# Design review: a minibinder against a bacteriophage protein

The binder covered a mostly helical surface, with an adjoining loop, on a bacteriophage protein from Enterobacteriaceae. Small and nonpolar side chains formed the middle of this patch, with polar and charged ones around it.

Target sequence, possibly a single domain: MGLDIYIETQPKNDLNNDASRKKVAYFRKFNALFGWMERNVGEVKNCELLELTMNDICALKAHLMHMNESNCEEYLPTCEGFFFGSQEYDEGYWHDVGELKKLVEELIKNHDFHNNRLTFCAWW

Starting binder, 68 residues: QTIEEVEEAIERQQEILEAILRIFREAMENGGVDDPEVESFREILVDFFVAFALLRFELRRLRRKEAQ

The two are predicted to dock like this:
Amino acid sequence: MGLDIYIETQPKNDLNNDASRKKVAYFRKFNALFGWMERNVGEVKNCELLELTMNDICALKAHLMHMNESNCEEYLPTCEGFFFGSQEYDEGYWHDVGELKKLVEELIKNHDFHNNRLTFCAWW
Amino acid sequence: QTIEEVEEAIERQQEILEAILRIFREAMENGGVDDPEVESFREILVDFFVAFALLRFELRRLRRKEAQ
Repeated sequence: MGLDIYIETQPKNDLNNDASRKKVAYFRKFNALFGWMERNVGEVKNCELLELTMNDICALKAHLMHMNESNCEEYLPTCEGFFFGSQEYDEGYWHDVGELKKLVEELIKNHDFHNNRLTFCAWW
Repeated sequence: QTIEEVEEAIERQQEILEAILRIFREAMENGGVDDPEVESFREILVDFFVAFALLRFELRRLRRKEAQ
């Protein structure tokens, strides 16, 4: 029980083939990322896909590269929800931020946004 | 920096972005992902999208401050 976040990719010419869907990342109870998506990308509906564009990933890069322990609430605040996890900016939060930074850099360098759909999906 | 100054900067950036995106799409359609021209435009787009996101973030900050 709780917030699960999946980031997946799939070739745009093969969206009806489940075998072509690939997991890019998974986060457990990273509620700050959930909130970021609602503010910057669009409404997050339970178990429904939200498409992420190159613009969205670059916006995430921009915010992540300017945040630190003193200003993180301005860029990536935690948010409330049933079983969404801690509201503290603790070791778990900063671990998830670190993993998110790695993901964002990998996507910017290597993901072909023209031919592949990138999606965010939250379950709670 | 004022809300009007940031709004004008965003408007200019949107116009430039639309032009760059059109060129990038044409390069992609003509040469594909391995074309050196496509890679050059990708790098330009990344820098541009990052700068654009920061302008939009600053605008939201200024608007919140004025509303208080």

The binder's second helix laid Val46, Phe49, Val50, Ala53, Leu54 and Phe57 along the target's Met54 to His66 stretch and its neighbours, with Arg42 and Arg60 hydrogen bonding at either end. From the first helix, Met28 reached target His114.

All structures and outcomes were computed, so each verdict reflects a prediction and not an experiment. Every trial mutated the working design, meaning the best binder so far.

## Trial 1: phenylalanine 49 to isoleucine, alanine 53 to valine

Versus the working design, this pair was predicted to bind far worse. Phe49 had rested on target Met54, Asn55 and Cys58, and Ala53 on target Ala59. The variant could not be placed reliably, perhaps because both replacements branch close to the backbone, which suits a tightly packed helix poorly.

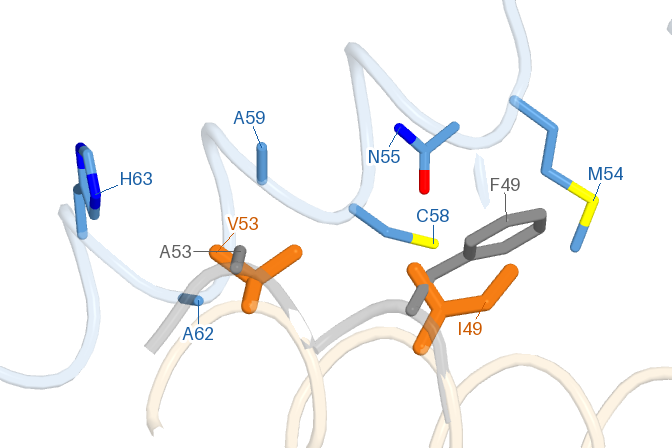
Phenylalanine 49 to isoleucine and alanine 53 to valine, with old side chains gray, new ones orange and target residues, including Met54 and Ala59, blue. Dashes in these pictures mark polar contacts in a single prediction; only those that persist from model to model count as bonds in the text.

## Trial 2: arginine 42 to lysine, valine 46 to methionine

Relative to the working design, these mutations made the modelled interaction neither stronger nor weaker. Lys42 lost arginine's hydrogen bonds to the backbone of target Ile108 and His111, and binder Val50 left target Lys61. Met46 kept target Cys58 and Ile108 and added Met54, possibly compensating. The pair was not kept.

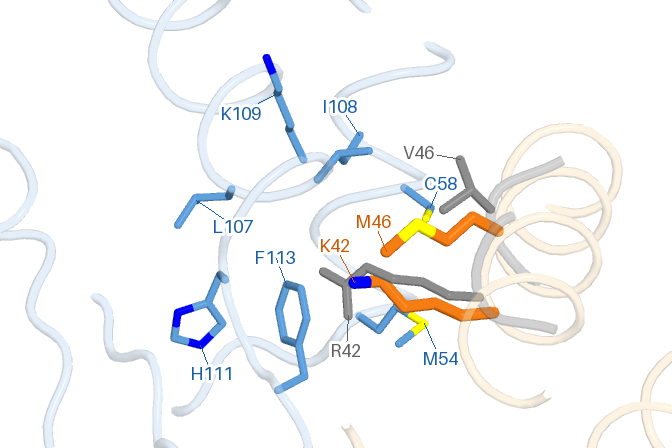
Arginine 42 to lysine and valine 46 to methionine, near target Met54, Cys58 and Ile108.

## Trial 3: leucine 54 to phenylalanine, arginine 60 to isoleucine

The binder bearing these mutations was expected to engage the target far less tightly than the working design. Leu54 had lain against target Ala62 and His66, while Arg60 hydrogen bonded to target Asn40. No dependable complex emerged. Isoleucine cannot make that bond, and the ring may have been too bulky.

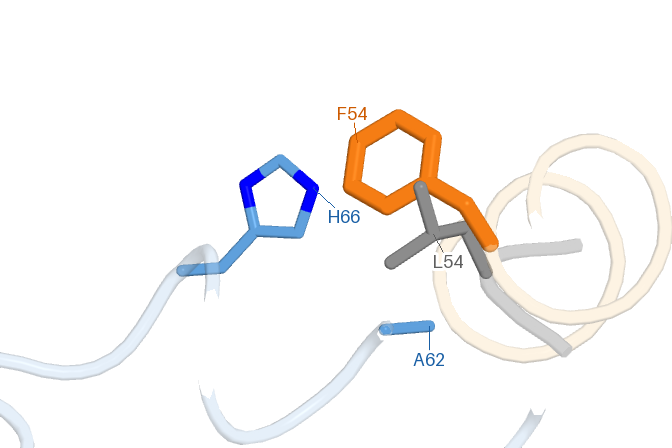
Leucine 54 to phenylalanine, beside target Ala62 and His66.

## Trial 4: methionine 28 to arginine, leucine 45 to isoleucine

Versus the working design, this variant was predicted to bind about equally well. Arg28 preserved the contact with target His114 and added a hydrogen bond, while Ile45 settled against target Met54, which leucine had only grazed. The added contacts brought no evident benefit, and neither mutation was carried forward.

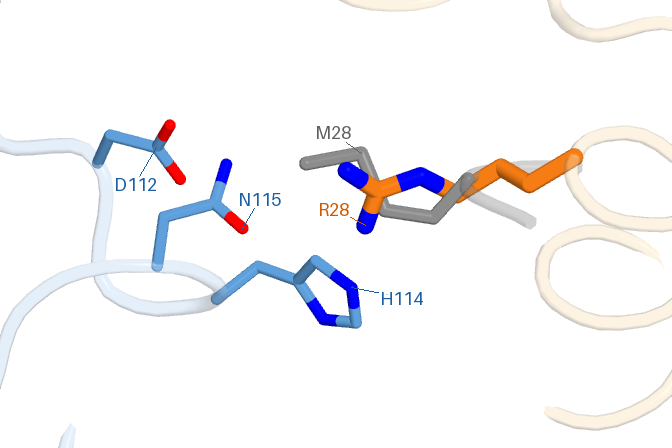
Methionine 28 to arginine, near target Asp112, His114 and Asn115.

## Trial 5: valine 46 to lysine, arginine 61 to glutamate

Relative to the working design, this pair made the computed interaction far weaker. Val46 had sat against target Cys58 and Ile108, and Arg61 had brushed target Glu74. The new arrangement was uncertain. Burying lysine's charge among nonpolar groups, or bringing two acids together, could each have been costly.

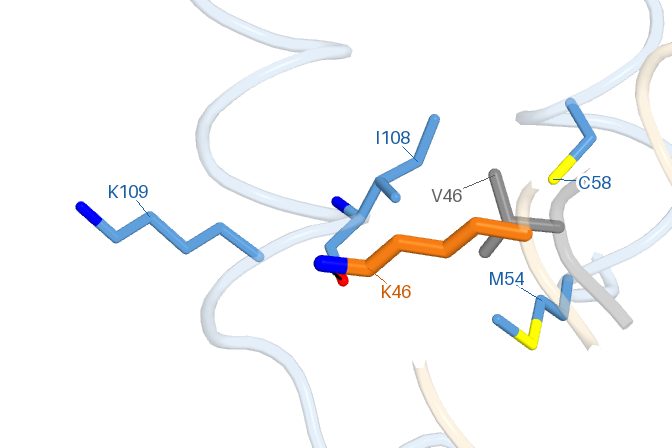
Valine 46 to lysine, beside target Cys58 and Ile108.

## Trial 6: phenylalanine 49 to tyrosine, alanine 53 to valine

With these mutations, the binder was predicted to engage far less tightly than the working design. The original residues had covered target Met54, Asn55, Cys58 and Ala59, but the variant found no convincing fit. Val53 was shared with trial 1, suggesting limited room opposite target Ala59, although neither trial isolated it.

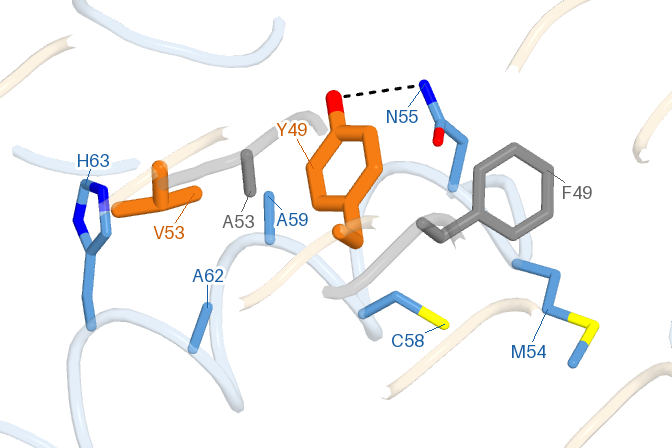
Phenylalanine 49 to tyrosine and alanine 53 to valine, facing target Asn55, Cys58 and Ala59.

## Trial 7: leucine 45 to alanine, arginine 61 to glutamate

Versus the working design, modelled binding was far worse. Ala45 still grazed target Met54, as leucine had, while Glu61 lost arginine's light contact with target Glu74. These small shifts did not explain so large a drop, though repulsion between the glutamates may have contributed.

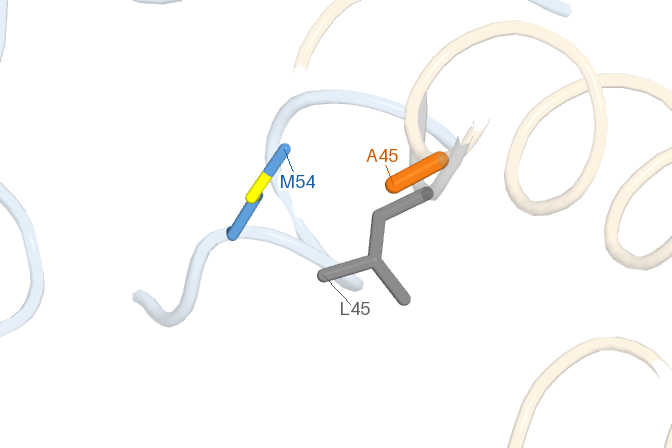
Leucine 45 to alanine, beside target Met54.

## Trial 8: valine 46 to tyrosine, arginine 64 to tyrosine

Relative to the working design, the two tyrosines made the predicted interaction far weaker. Val46 had fitted against target Cys58 and Ile108, and Arg64 had just reached target Glu74. With no trustworthy structure for the variant, crowding at 46 and lost charge attraction at 64 both remained plausible.

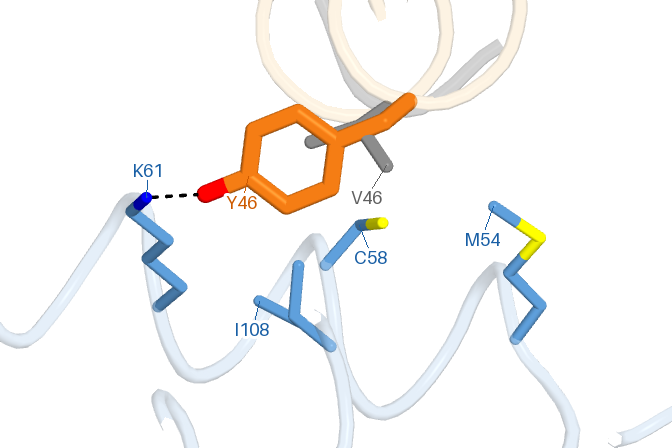
Valine 46 to tyrosine, near target Cys58, Lys61 and Ile108.

## Trial 9: arginine 42 to methionine, arginine 60 to lysine

The binder bearing this pair was expected to hold the target far less tightly than the working design. Met42 leaned on target Met54 but could not reproduce the backbone hydrogen bonds to target Ile108 and His111. Lys60 only skimmed target Arg39 and Asn40, losing the bond to the latter, and binder Met28 left target His114. Losing polar anchors at both ends probably mattered.

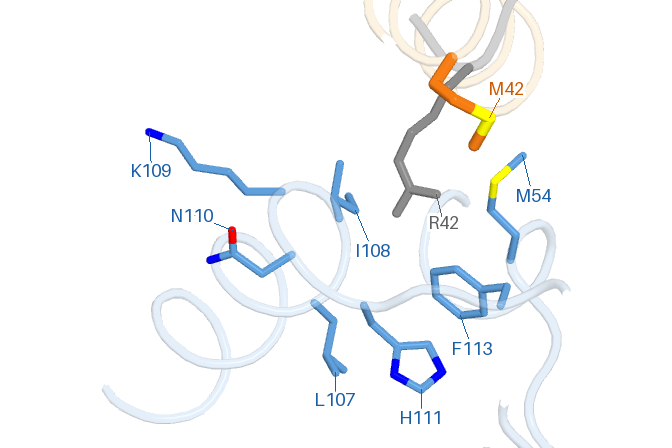
Arginine 42 to methionine, near target Met54, Ile108 and His111.

## Trial 10: arginine 42 to valine, arginine 64 to valine

Versus the working design, the double valine variant was predicted to bind far worse. Its position on the target was unresolved. Short, nonpolar valine could replace neither Arg42's bonds to the backbone of target Ile108 and His111 nor Arg64's charge near target Glu74, which may account for the loss.

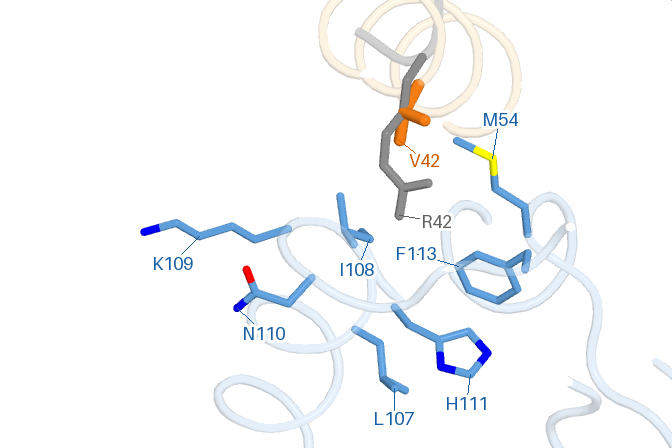
Arginine 42 to valine, laid onto the earlier design's pose near target Ile108 and His111.

## Trial 11: valine 46 to alanine, arginine 61 to glutamate

Relative to the working design, these mutations left the computed interaction far weaker. No reliable placement was found. Alanine offered less surface for target Cys58 and Ile108, and glutamate reversed the charge near target Glu74. Glu61 had now accompanied three large losses, always alongside another mutation.

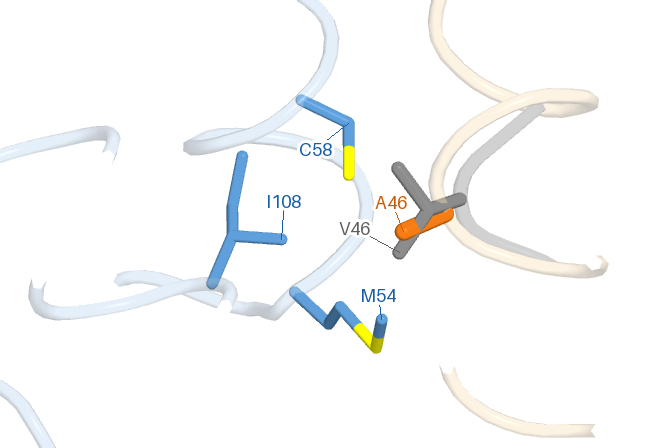
Valine 46 to alanine, facing target Met54, Cys58 and Ile108.

## Trial 12: arginine 42 to lysine, phenylalanine 49 to tyrosine

The binder bearing these mutations was predicted to engage more tightly than the working design, and replaced it. Lys42 bonded to the backbone of target Ile108 and Lys109, instead of Ile108 and His111, and both it and binder Leu45 rested against target Met54. Tyr49 retained phenylalanine's contacts. Neither mutation was tested alone, but tyrosine's acceptance here pointed further toward Val53 as the problem in trial 6.

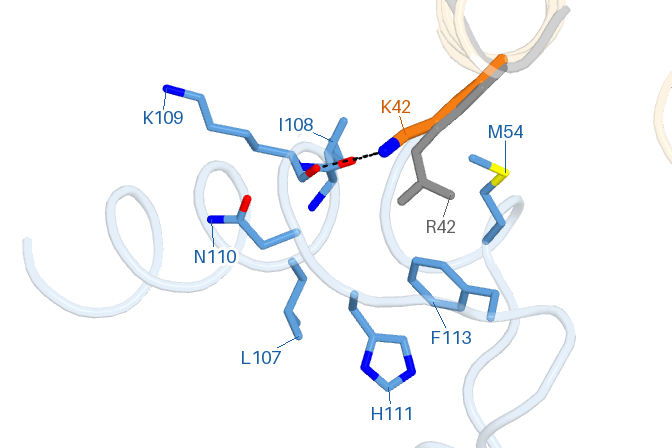
Arginine 42 to lysine, near target Met54, Ile108 and Lys109.

## Trial 13: arginine 25 to tyrosine, glutamate 29 to aspartate

Versus the new working design, this first-helix pair was predicted to bind about equally well. Tyr25 lay against target His114, where arginine had made no steady contact, and Asp29 turned a faint touch on that histidine into a hydrogen bond. As in trial 4, extra contact there seemed to add little, and the pair was dropped.

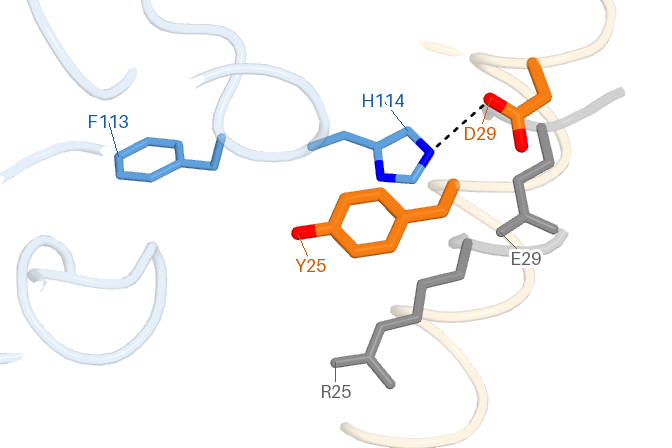
Arginine 25 to tyrosine and glutamate 29 to aspartate, beside target Phe113 and His114.

## Trial 14: glutamate 29 to aspartate, valine 46 to alanine

Relative to the working design, this pair made the modelled interaction weaker. Asp29 lost touch with target His114, Ala46 only grazed target Met54, Cys58 and Ile108, and binder Lys42 left target Met54. Since Asp29 had been tolerated in trial 13, loss of valine's packing was the likelier cause.

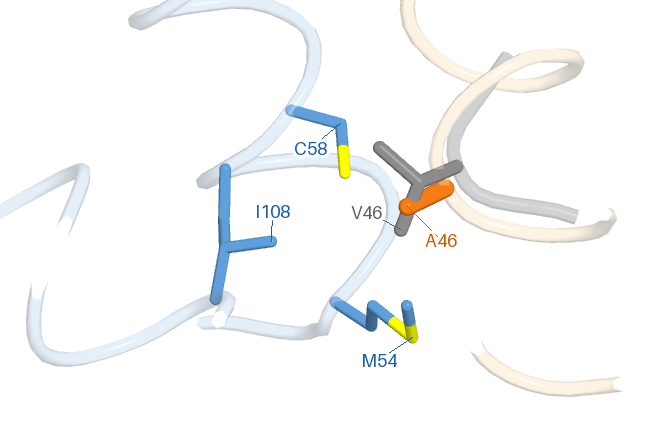
Valine 46 to alanine, near target Met54, Cys58 and Ile108.

## Trial 15: glutamate 29 to glutamine, alanine 53 to tyrosine

The binder carrying both was expected to engage far less tightly than the working design. Glu29 had scarcely reached target His114, whereas Ala53 had sat directly on target Ala59. The variant had no clear placement, plausibly because a ring could not fit where a methyl group had.

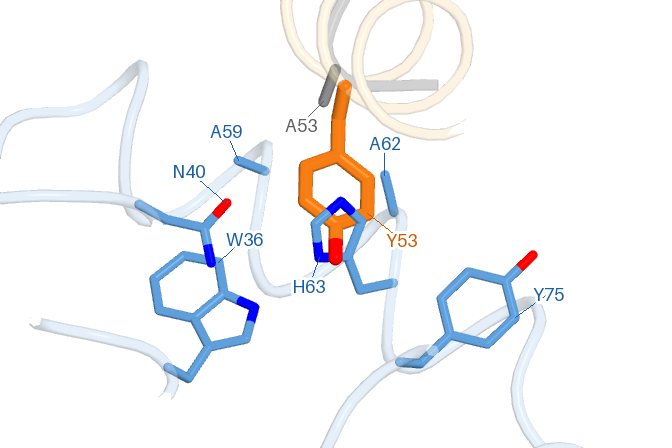
Alanine 53 to tyrosine, laid onto the earlier design's pose near target Ala59, Ala62 and His63.

## Trial 16: valine 46 to phenylalanine, arginine 64 to histidine

Versus the working design, predicted binding was far worse. The complex was too uncertain to show new contacts. As in trial 8, a ring replaced the valine facing target Cys58 and Ile108 while the arginine near target Glu74 was removed, so the two effects could not be separated.

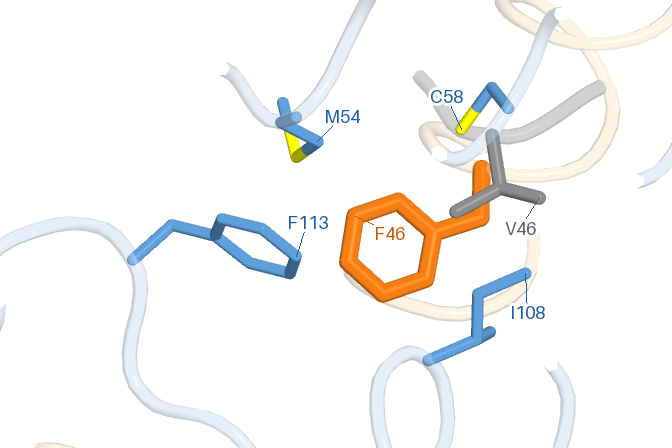
Valine 46 to phenylalanine, near target Cys58, Ile108 and Phe113.

## Trial 17: alanine 19 to glycine, phenylalanine 24 to tyrosine

Relative to the working design, these first-helix mutations made the predicted interaction stronger, and both were kept. Tyr24 met target Met54, whereas phenylalanine had made no steady contact, and binder Lys42 gave up its contact with that methionine. Position 19 had no steady target contact before or after. The new aromatic packing may have helped, though an indirect effect of glycine could not be excluded.

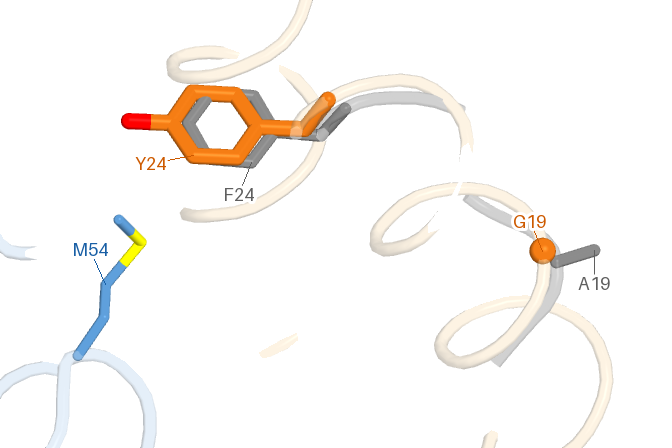
Phenylalanine 24 to tyrosine and alanine 19 to glycine, with target Met54.

## Trial 18: tyrosine 24 to alanine, alanine 53 to tryptophan

The binder bearing this pair was predicted to engage far less tightly than the working design. It could not be positioned with confidence. Alanine removed the ring covering target Met54, and tryptophan probably overfilled the space opposite target Ala59.

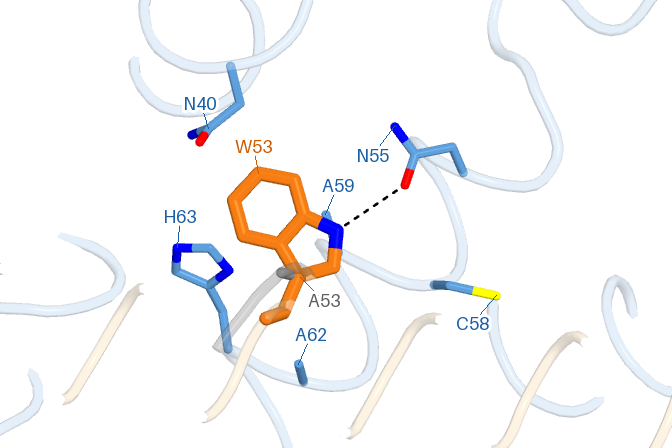
Alanine 53 to tryptophan, facing target Cys58, Ala59 and Ala62.

## What this target wants from a binder

The best design came from trial 17 and was predicted to bind far better than the start. It carried alanine 19 to glycine, phenylalanine 24 to tyrosine, arginine 42 to lysine and phenylalanine 49 to tyrosine.

Final sequence: QTIEEVEEAIERQQEILEGILRIYREAMENGGVDDPEVESFKEILVDFYVAFALLRFELRRLRRKEAQ

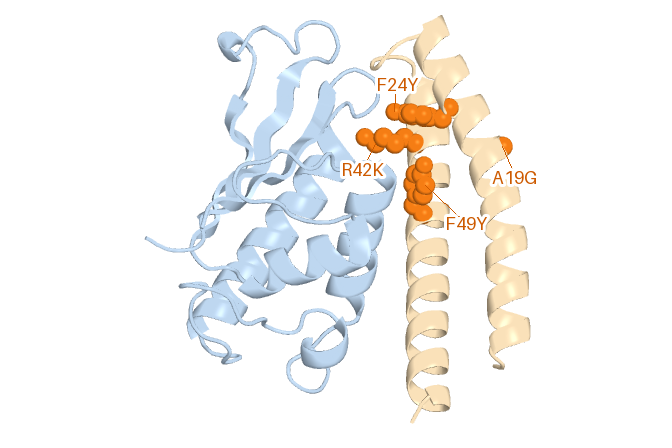
The final complex, with the target pale blue, the binder pale orange and side chains that differ from the start as orange spheres.

The predictions favored a closely fitted, largely nonpolar helix face. That meant valine or flexible methionine at 46 against target Cys58 and Ile108, an aromatic ring at 49 over target Met54, Asn55 and Cys58, and small alanine at 53 opposite target Ala59. Binder Val50, Leu54 and Phe57 continued this face toward target His66 and Tyr75, while binder Tyr24 and Leu45 helped cover target Met54.

At the edges, they favored long, positively charged hydrogen bond donors: lysine or arginine at 42 for the backbone around target Ile108, Arg60 for target Asn40, and Arg64, which formed a salt bridge with target Glu74 in the final model. Extra contacts with target His114 brought no predicted gain.

With the caution that every mutation came paired, the predictions argued against enlarging position 53, placing alanine, lysine or a ring at 46, introducing glutamate at 61, or removing the positive side chains at 42, 60 and 64.